User: The target is an AlpA family phage regulatory protein from Eubacteriales: MEYPKKVMNKKELLDMGFTRSYLDRAISVPGQTFAWRMNPANKSSPVMFDTQKFDQWRLREIAVAERARNQRQVVM

The starting binder is this nanobody: EVQLVESGGGLVQAGGSLRLSCAASGSFFDYIVMGWYRQAPGKQRVVVASITSTDVTFYSNSVKGRFTISRDNAKNTVYLQMNSLKPEDTAVYYCWLVLSIDLTYWGQGTQVTVSS

Backbone model:
């Protein structure tokens, strides 16, 4: 997936069509390395996303989900 | 644990230059962003510049075009090249490192004083 900027805030990602619930879940993943607060001293500051790292995480999540569905569909 | 060690502060005349360094050490494999904030006497802390682990930079408007942030991937070190310094740049400059959205480490600060 192609992103217009290397770093985007949550509102900009919503404008691309991501849902708020998806982005909030992504931010909450333990150990994630793609989202941070613009001002780390201010928890009210916007959340920023490294779009390359976010997309890599997103694609890995899709692949994991697809493998799990495929494993459940195999009957032997 | 992460430890941040700042260096490079000092006294300089207006129009001069300084280069700040911040070296990160300790037990970590990756970070999201490193940066600098400053606090002048009687003022609130403000973010000056930051750089992601993928080399995307941000600058506050007051330093854009005069300051350059960079990093050395091999040493987990960030630099702040400060050119065309003004008396209004006088502050304690603090390095910071974000490991995760809720985990940030802060340096001890280094004094920068710009005389007219």
């Amino acid at each position: 997936m192609e992103y217009p900027k290397k770093v985007m805030n949550k509102k900009e990602l919503l404008d691309m069509g991501f849902t708020r619930s998806y982005l909030d879940r992504a931010i909450s993943v333990p150990g994630q390395t793609f989202a941070w607060r613009m001002n780390p001293a201010n928890k009210s500051s916007p959340v920023m996303f490294d779009t390359q790292k976010f997309d890599q995480w997103r694609l890995r999540e899709i692949a994991v989900a697809e493998r799990a569905r495929n494993q459940r569909q195999v009957v032997m | 644990e992460v430890q941040l060690v700042e260096s490079g502060g000092g006294l300089v005349q207006a129009g001069g230059s300084l280069r700040l360094s911040c070296a990160a050490s300790g037990s970590f494999f990756d970070y999201i962003v490193m940066g600098w904030y400053r606090q002048a006497p009687g003022k609130q802390r403000v973010v000056v510049a930051s750089i992601t682990s993928t080399d995307v930079t941000f600058y506050s408007n007051s330093v854009k075009g005069r300051f350059t942030i960079s990093r050395d991937n091999a040493k987990n070190t960030v630099y702040l090249q400060m050119n065309s310094l003004k008396p209004e740049d006088t502050a304690v400059y603090y390095c910071w490192l974000v490991l995760s959205i809720d985990l940030t480490y802060w340096g001890q600060g280094t004094q920068v004083t710009v005389s007219s």

Where do they meet?

Expert: The structures and all effects on binding come from a prediction model, so they are plausible estimates, not measurements. Numbering is sequential along each chain, without an antibody scheme.

The target's Trp36, on a strand, lies against binder residues Ile32 and Val33 of CDR1, Thr52 of CDR2 and Ile101 of CDR3. A target loop presents Pro40 to the binder's Trp96, Val98, Thr104 and Trp106. CDR2 also hydrogen bonds to the target's Asp50 and Lys53.

User: What does p.Ile32Ala do in CDR1?

Expert: It underperforms the starting design in silico. Ile32 rests against the target's Thr33 and Trp36, whereas with alanine the nanobody cannot be placed reliably. A lone methyl group is probably too small to fill that space.

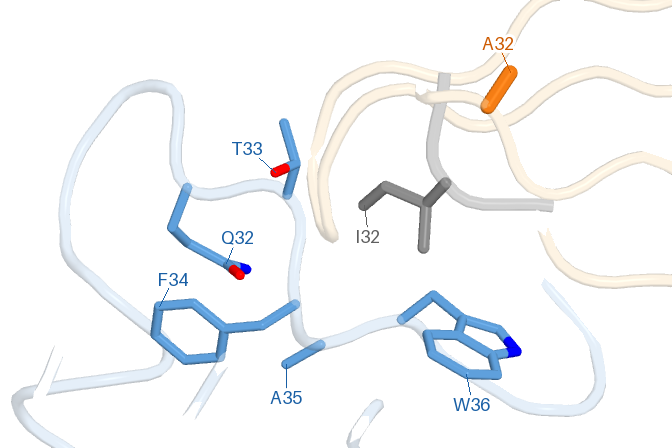
The p.Ile32Ala mutation near target Thr33 and Trp36, with the old side chain gray, the new one orange and target residues blue. Each close-up shows one of several predicted models, with close polar atoms joined by dashes; a bond that most other predictions lack is treated as absent in the text.

User: And p.Thr57Pro in CDR2?

Expert: The prediction is essentially unchanged. Neither threonine nor proline keeps a contact with the target, which may explain the tolerance. The starting sequence remains the working design.

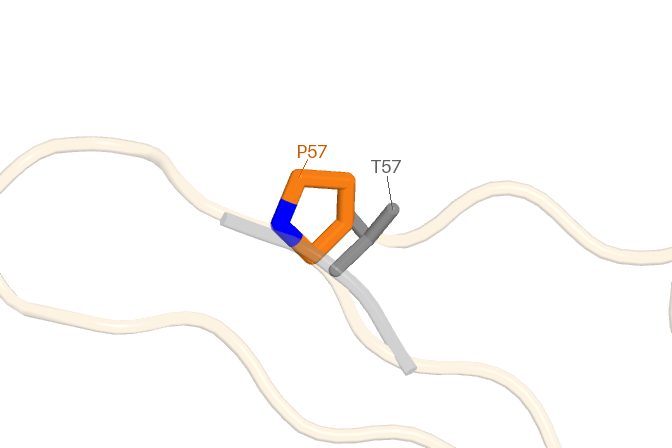
The p.Thr57Pro mutation, with no target residue near enough to draw.

User: What about p.Ile32Asn together with p.Asp102Tyr in CDR3?

Expert: This variant underperforms in silico and is dropped. Ile32 has packing to lose, while Asp102 has no stable partner in the working design. The new complex is too uncertain to read contacts from, and the two effects cannot be separated.

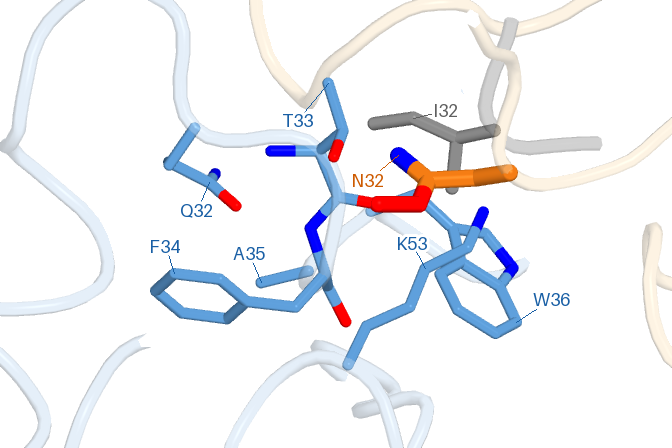
The p.Ile32Asn mutation near target Thr33, Trp36 and Lys53.

User: Suppose p.Ile32Ala is paired with p.Phe58Leu in CDR2?

Expert: The pair underperforms the working design in silico. Ala32 gives up the contacts with target Thr33 and Trp36, and Leu58 only grazes target Val7 and Met48. The binder's Tyr31 and Ile101 pick up target Thr33 and Ile27, respectively, but apparently do not compensate.

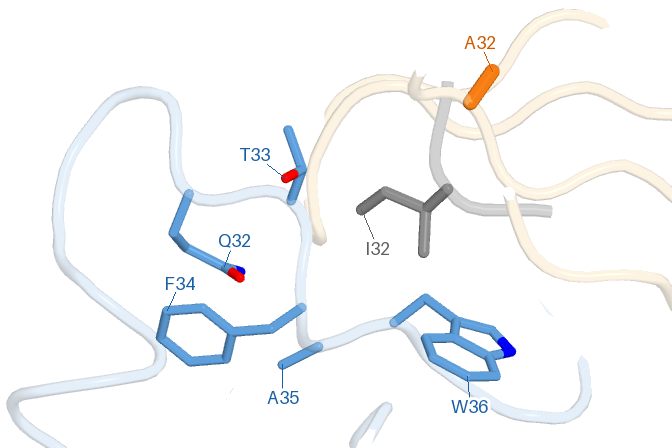
The p.Ile32Ala mutation beside target residues Gln32 through Trp36.

User: How does p.Phe58Leu fare alone?

Expert: It outperforms the starting sequence in silico and becomes the working design. Phe58 has no lasting contact, but leucine settles against the target's Val7, and binder Thr54 gains packing with target Lys53. The smaller aliphatic side chain may fit beside valine more easily than a rigid ring does. This also points to Ala32 as the liability in the previous pair.

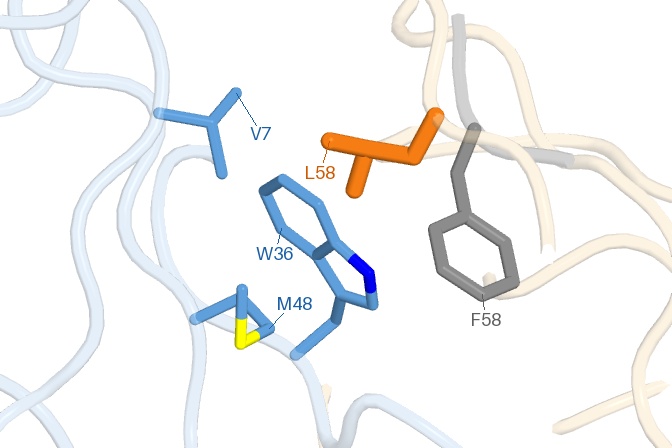
The p.Phe58Leu mutation with target Val7, Trp36 and Met48.

User: What happens with p.Tyr31Lys in CDR1?

Expert: In silico, it underperforms, so tyrosine stays. Tyr31 brushes the target's Lys53, while lysine finds no steady partner, although binder Ile101 gains target Ile27. A positive charge near Lys53 may be unwelcome, or the ring may help shape CDR1.

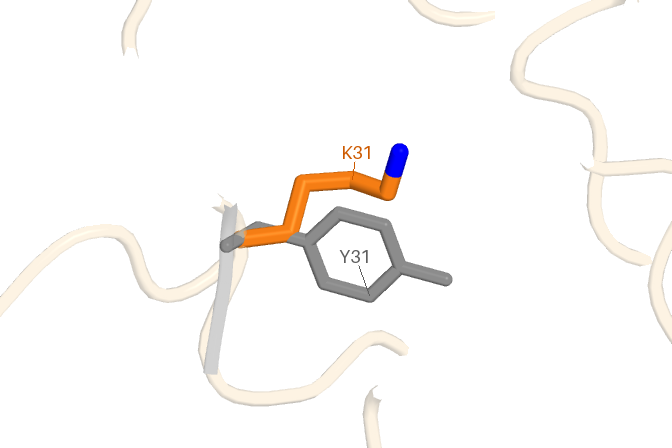
The p.Tyr31Lys mutation, with no target residue within drawing range.

User: And p.Ile32Tyr with p.Asp102Glu?

Expert: That variant underperforms by a wide margin in silico. In the working design, Ile32 nestles among target Thr33, Ala35 and Trp36, and Asp102 is unengaged. The variant has no trustworthy docked arrangement. Crowding by the tyrosine ring is plausible, but the glutamate could contribute.

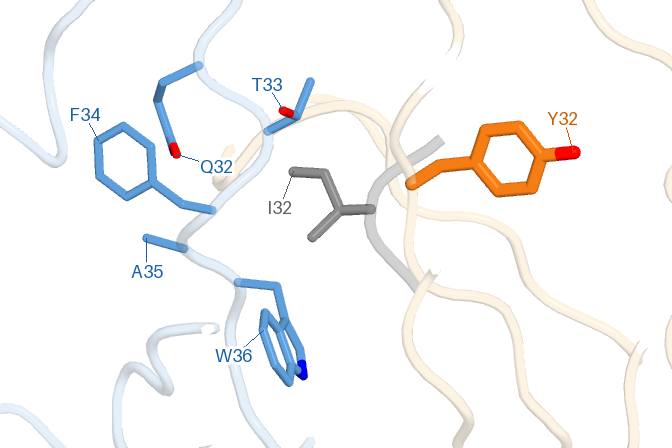
The p.Ile32Tyr mutation near target Thr33, Ala35 and Trp36.

User: What does p.Ile32Thr give?

Expert: Threonine outperforms isoleucine in silico and is carried forward. It keeps target Thr33 and Trp36 and exchanges Ala35 for Phe34. Nearby, binder Asp30 now touches and hydrogen bonds to target Thr33, and the backbone of binder Tyr31 bonds to target Lys53. Threonine is beta-branched like isoleucine but smaller and more polar, so it may preserve the packing while letting CDR1 sit closer.

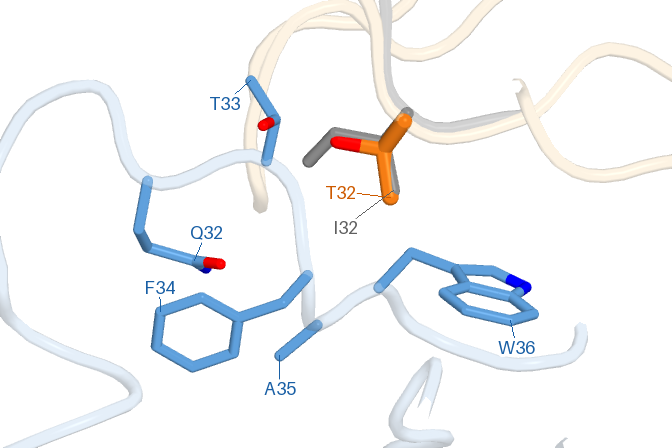
The p.Ile32Thr mutation with target Thr33, Phe34 and Trp36.

User: How about p.Ser100Thr in CDR3?

Expert: It outperforms in silico and joins the working design. Both residues lie against target Gly31 and hydrogen bond to the backbone of target Gln32, while binder Leu58 loosens from target Val7. These contacts do not explain the gain, though the extra methyl might steady the loop.

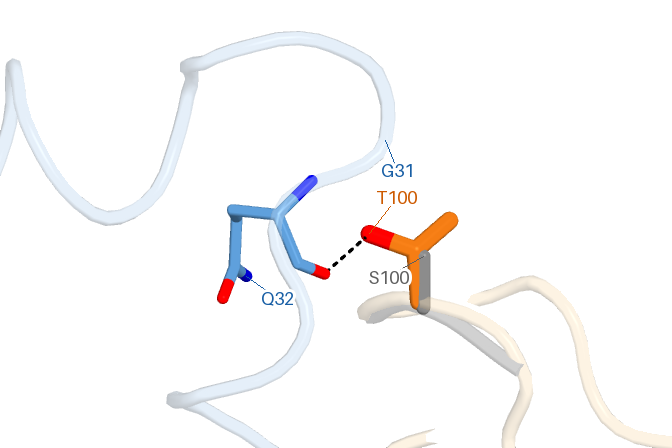
The p.Ser100Thr mutation beside target Gly31 and Gln32.

User: What is the effect of p.Asp102Ser?

Expert: The variant underperforms heavily in silico. In the current working design, Asp102 forms a salt bridge with the target's Arg37. Serine, shorter and uncharged, makes no stable contact, and binder Thr100 also loses its bond to the target's Gln32 backbone. The charge pair probably helps hold this stretch of CDR3 in place, and aspartate is retained.

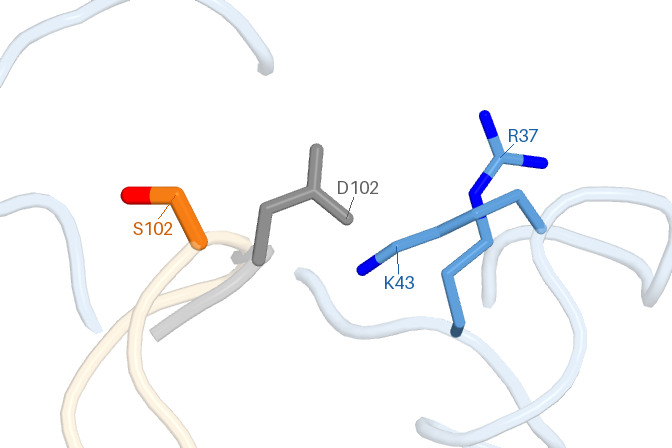
The p.Asp102Ser mutation with target Arg37 and Lys43.

User: And p.Leu58Lys?

Expert: Lysine underperforms leucine in silico and is not kept. Leu58 lightly touches target Val7 and Trp36, whereas lysine lies against target Met38. These largely nonpolar surroundings presumably offer little to a charged side chain.

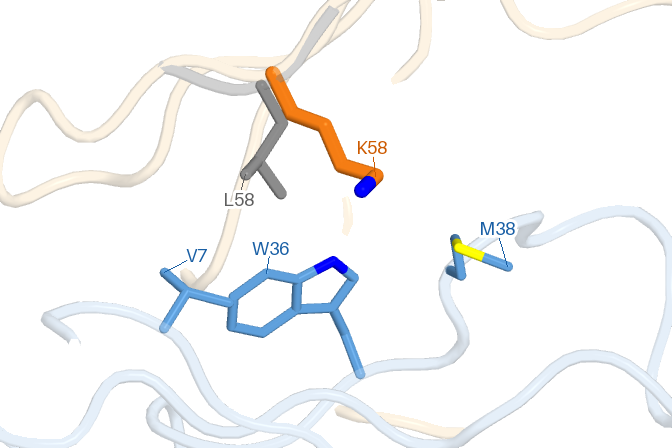
The p.Leu58Lys mutation among target Val7, Trp36 and Met38.

User: What comes of combining p.Tyr31Phe in CDR1 with p.Trp96Met in CDR3?

Expert: Together they outperform the working design in silico, and both are adopted. Phe31 keeps the backbone hydrogen bond to target Lys53, which needs no hydroxyl. Met96 only skims target Pro40, where tryptophan packs fully.

The surrounding contacts shift. The binder's framework Tyr37 now meets target Asn39 and Pro40 and hydrogen bonds to the Met38 backbone. Binder Val47, Val98 and Ile101 let go of target Asn39, Pro40 and Arg37, respectively. Removing the bulky indole may make room for Tyr37 to reach the loop, but neither mutation can be credited alone.

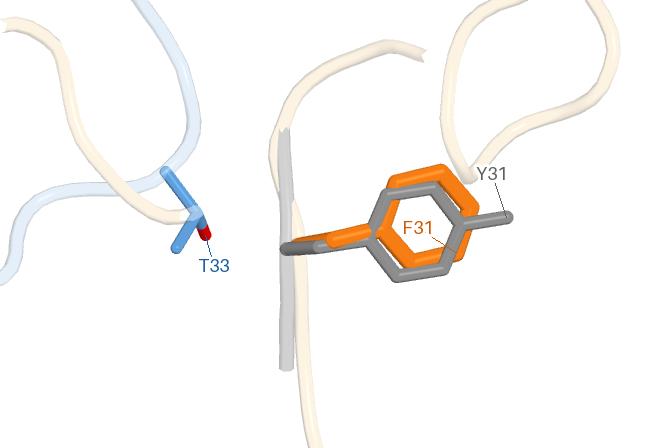
The p.Tyr31Phe mutation near target Thr33.

User: What about p.Thr32Ala?

Expert: It underperforms severely in silico. Alanine holds none of threonine's contacts with target Thr33, Phe34 and Trp36. Binder Asp30 also loses both its hold on target Thr33 and a salt bridge to target Lys53, suggesting that Thr32 positions its neighbours as well.

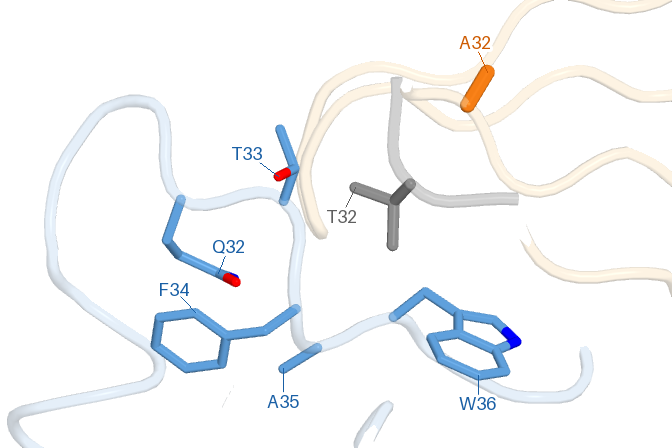
The p.Thr32Ala mutation facing target Thr33, Phe34 and Trp36.

User: And p.Thr32Gln with p.Met96Tyr?

Expert: In silico, this pair greatly underperforms the working design. The new glutamine hydrogen bonds to the target backbone at Gln32 and Ala35 and touches Thr33 and Trp36, but not Phe34. Tyr96 sits more fully on target Pro40 than methionine does, and packing returns at target Arg37, Asn39 and Ala41.

However, binder Asp30 releases target Thr33, and binder Tyr37 loses its bond to target Met38. Those losses may outweigh the new contacts, and either mutation could be responsible.

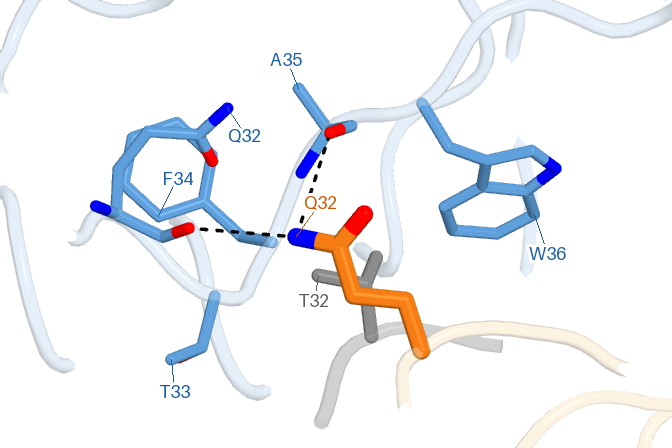
The p.Thr32Gln mutation with target Gln32, Thr33, Ala35 and Trp36.

User: How does p.Ile101Met do in CDR3?

Expert: It comes out about level in silico, so isoleucine stays. Methionine retains target Ile27, Trp36 and Val47 and misses Ala35. This hydrophobic patch seems to accept either nonpolar shape.

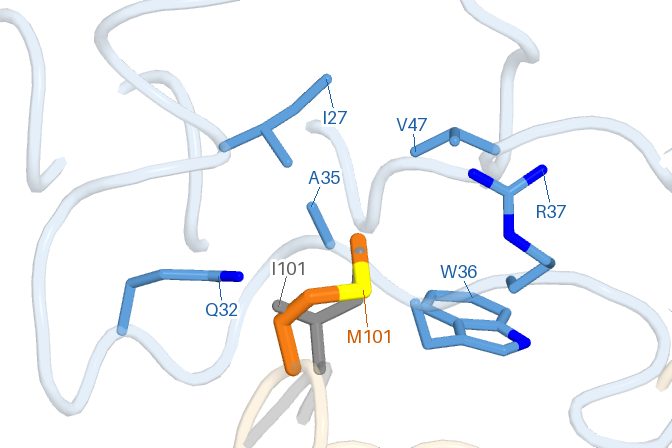
The p.Ile101Met mutation among target Ile27, Ala35, Trp36 and Val47.

User: What about p.Leu99Asn in the same loop?

Expert: Asparagine underperforms sharply in silico. Leu99 makes only glancing contact with target Gln32 and Thr33, and asparagine makes none that lasts. Although binder Met96 gains packing on target Pro40, binder Asp30 loses target Thr33 and Lys53. Leucine may therefore support the arrangement of the binder's own loops, a role its light contacts would not reveal.

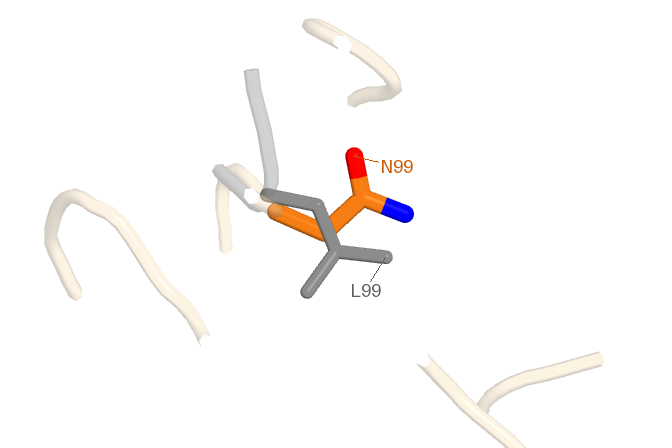
The p.Leu99Asn mutation, with no target residue close enough to show.

User: And p.Thr54Arg in CDR2?

Expert: This variant underperforms in silico. Thr54 hydrogen bonds to target Asp50 and rests against Asp50 and Lys53. Arginine keeps that packing, forms a salt bridge with Asp50, and both touches and hydrogen bonds to target Gln52. The contacts do not account for the decline, but ordering a long, charged side chain beside Lys53 could be costly.

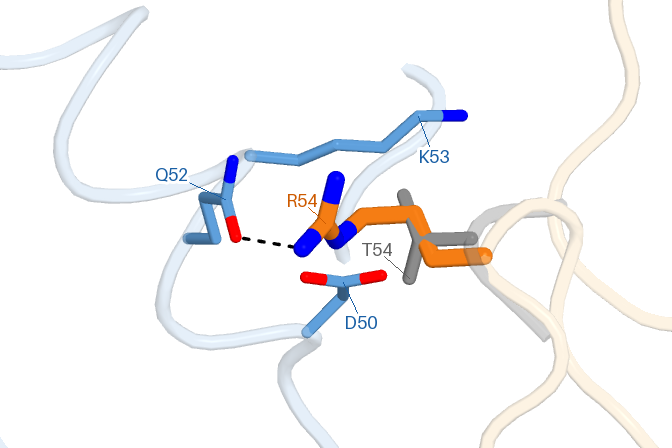
The p.Thr54Arg mutation with target Asp50, Gln52 and Lys53.

User: What happens when p.Val33Ala in CDR1 accompanies p.Met96Trp?

Expert: The variant roughly ties the working design in silico and is not adopted. Ala33 still reaches target Trp36. Trp96 packs against target Pro40, and binder Val47, Val98 and Ile101 regain their earlier contacts as binder Tyr37 loses its own. There may be two comparable ways to hold the Pro40 loop, although the mutations could also offset each other.

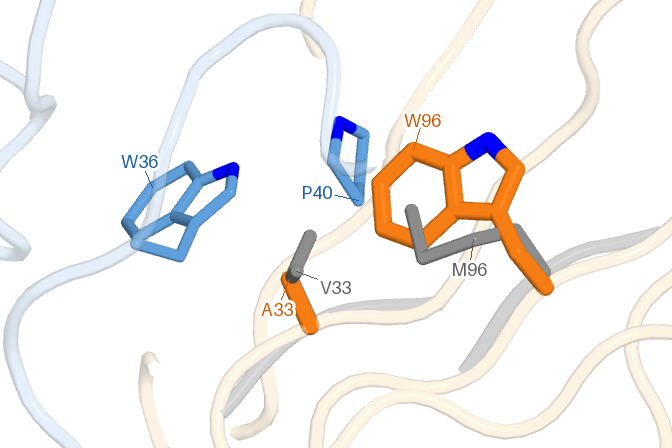
The p.Val33Ala and p.Met96Trp mutations with target Trp36 and Pro40.

User: And p.Val33Gly?

Expert: Glycine underperforms valine by a large margin in silico. This position's contact with target Trp36 disappears, and binder Thr32 loses target Phe34. Since alanine maintains the Trp36 contact, at least a methyl group seems necessary, and glycine's flexibility may also unsettle CDR1.

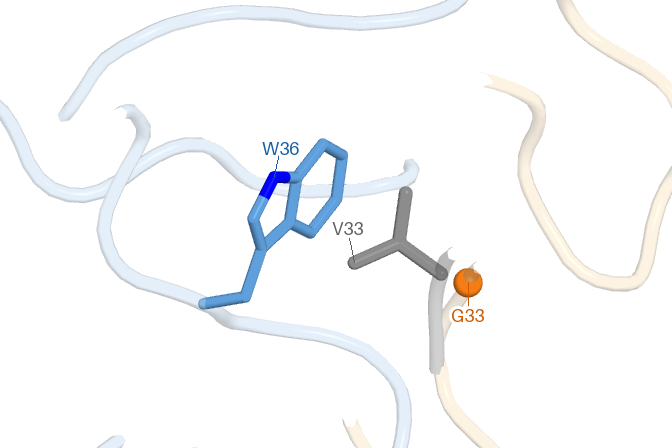
The p.Val33Gly mutation beside target Trp36.

User: Which design is best overall?

Expert: It is the working design carrying p.Tyr31Phe, p.Ile32Thr, p.Phe58Leu, p.Trp96Met and p.Ser100Thr. It far outperforms the starting nanobody in silico, and its interface is predicted with confidence.

Its sequence is: EVQLVESGGGLVQAGGSLRLSCAASGSFFDFTVMGWYRQAPGKQRVVVASITSTDVTLYSNSVKGRFTISRDNAKNTVYLQMNSLKPEDTAVYYCMLVLTIDLTYWGQGTQVTVSS

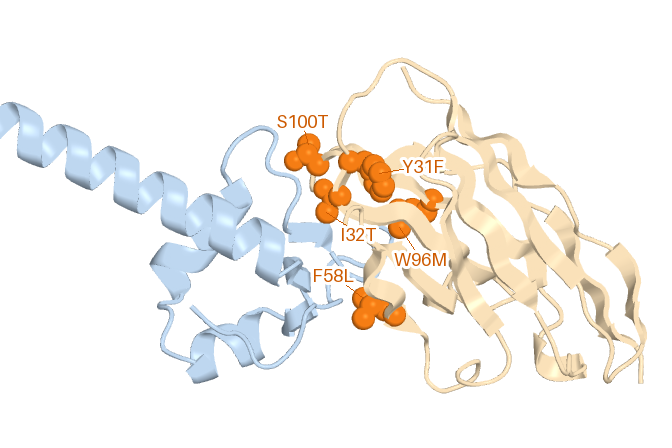
The whole final complex, with the target pale blue, the binder pale orange and side chains that differ from the start as orange spheres.

User: What does this target want from a binder?

Expert: The predictions favor close packing around the target's Trp36. On the binder, that means a compact, beta-branched residue at 32, with threonine the best tried, a small nonpolar side chain at 33, and isoleucine or methionine at 101. The target's Pro40 loop is held by binder Thr104 and Trp106, along with either Tyr37 or Trp96, while binder Val56 and Leu58 cover target Val7.

Polar contacts surround that core. Binder Asp30 pairs with target Thr33 and Lys53, binder Thr52, Ser53 and Thr54 offer small hydroxyl side chains to target Asp50 and Lys53, and binder Thr100 bonds to the target's Gln32 backbone. The predictions also favor keeping Asp102 for the target's Arg37, an aromatic residue at 31 and leucine at 99.

They argue against alanine at 32, glycine at 33, asparagine at 99, serine at 102 and positive charges at 31, 54 or 58. Asparagine, glutamine and tyrosine at 32 also look unpromising, though each appears only alongside another mutation.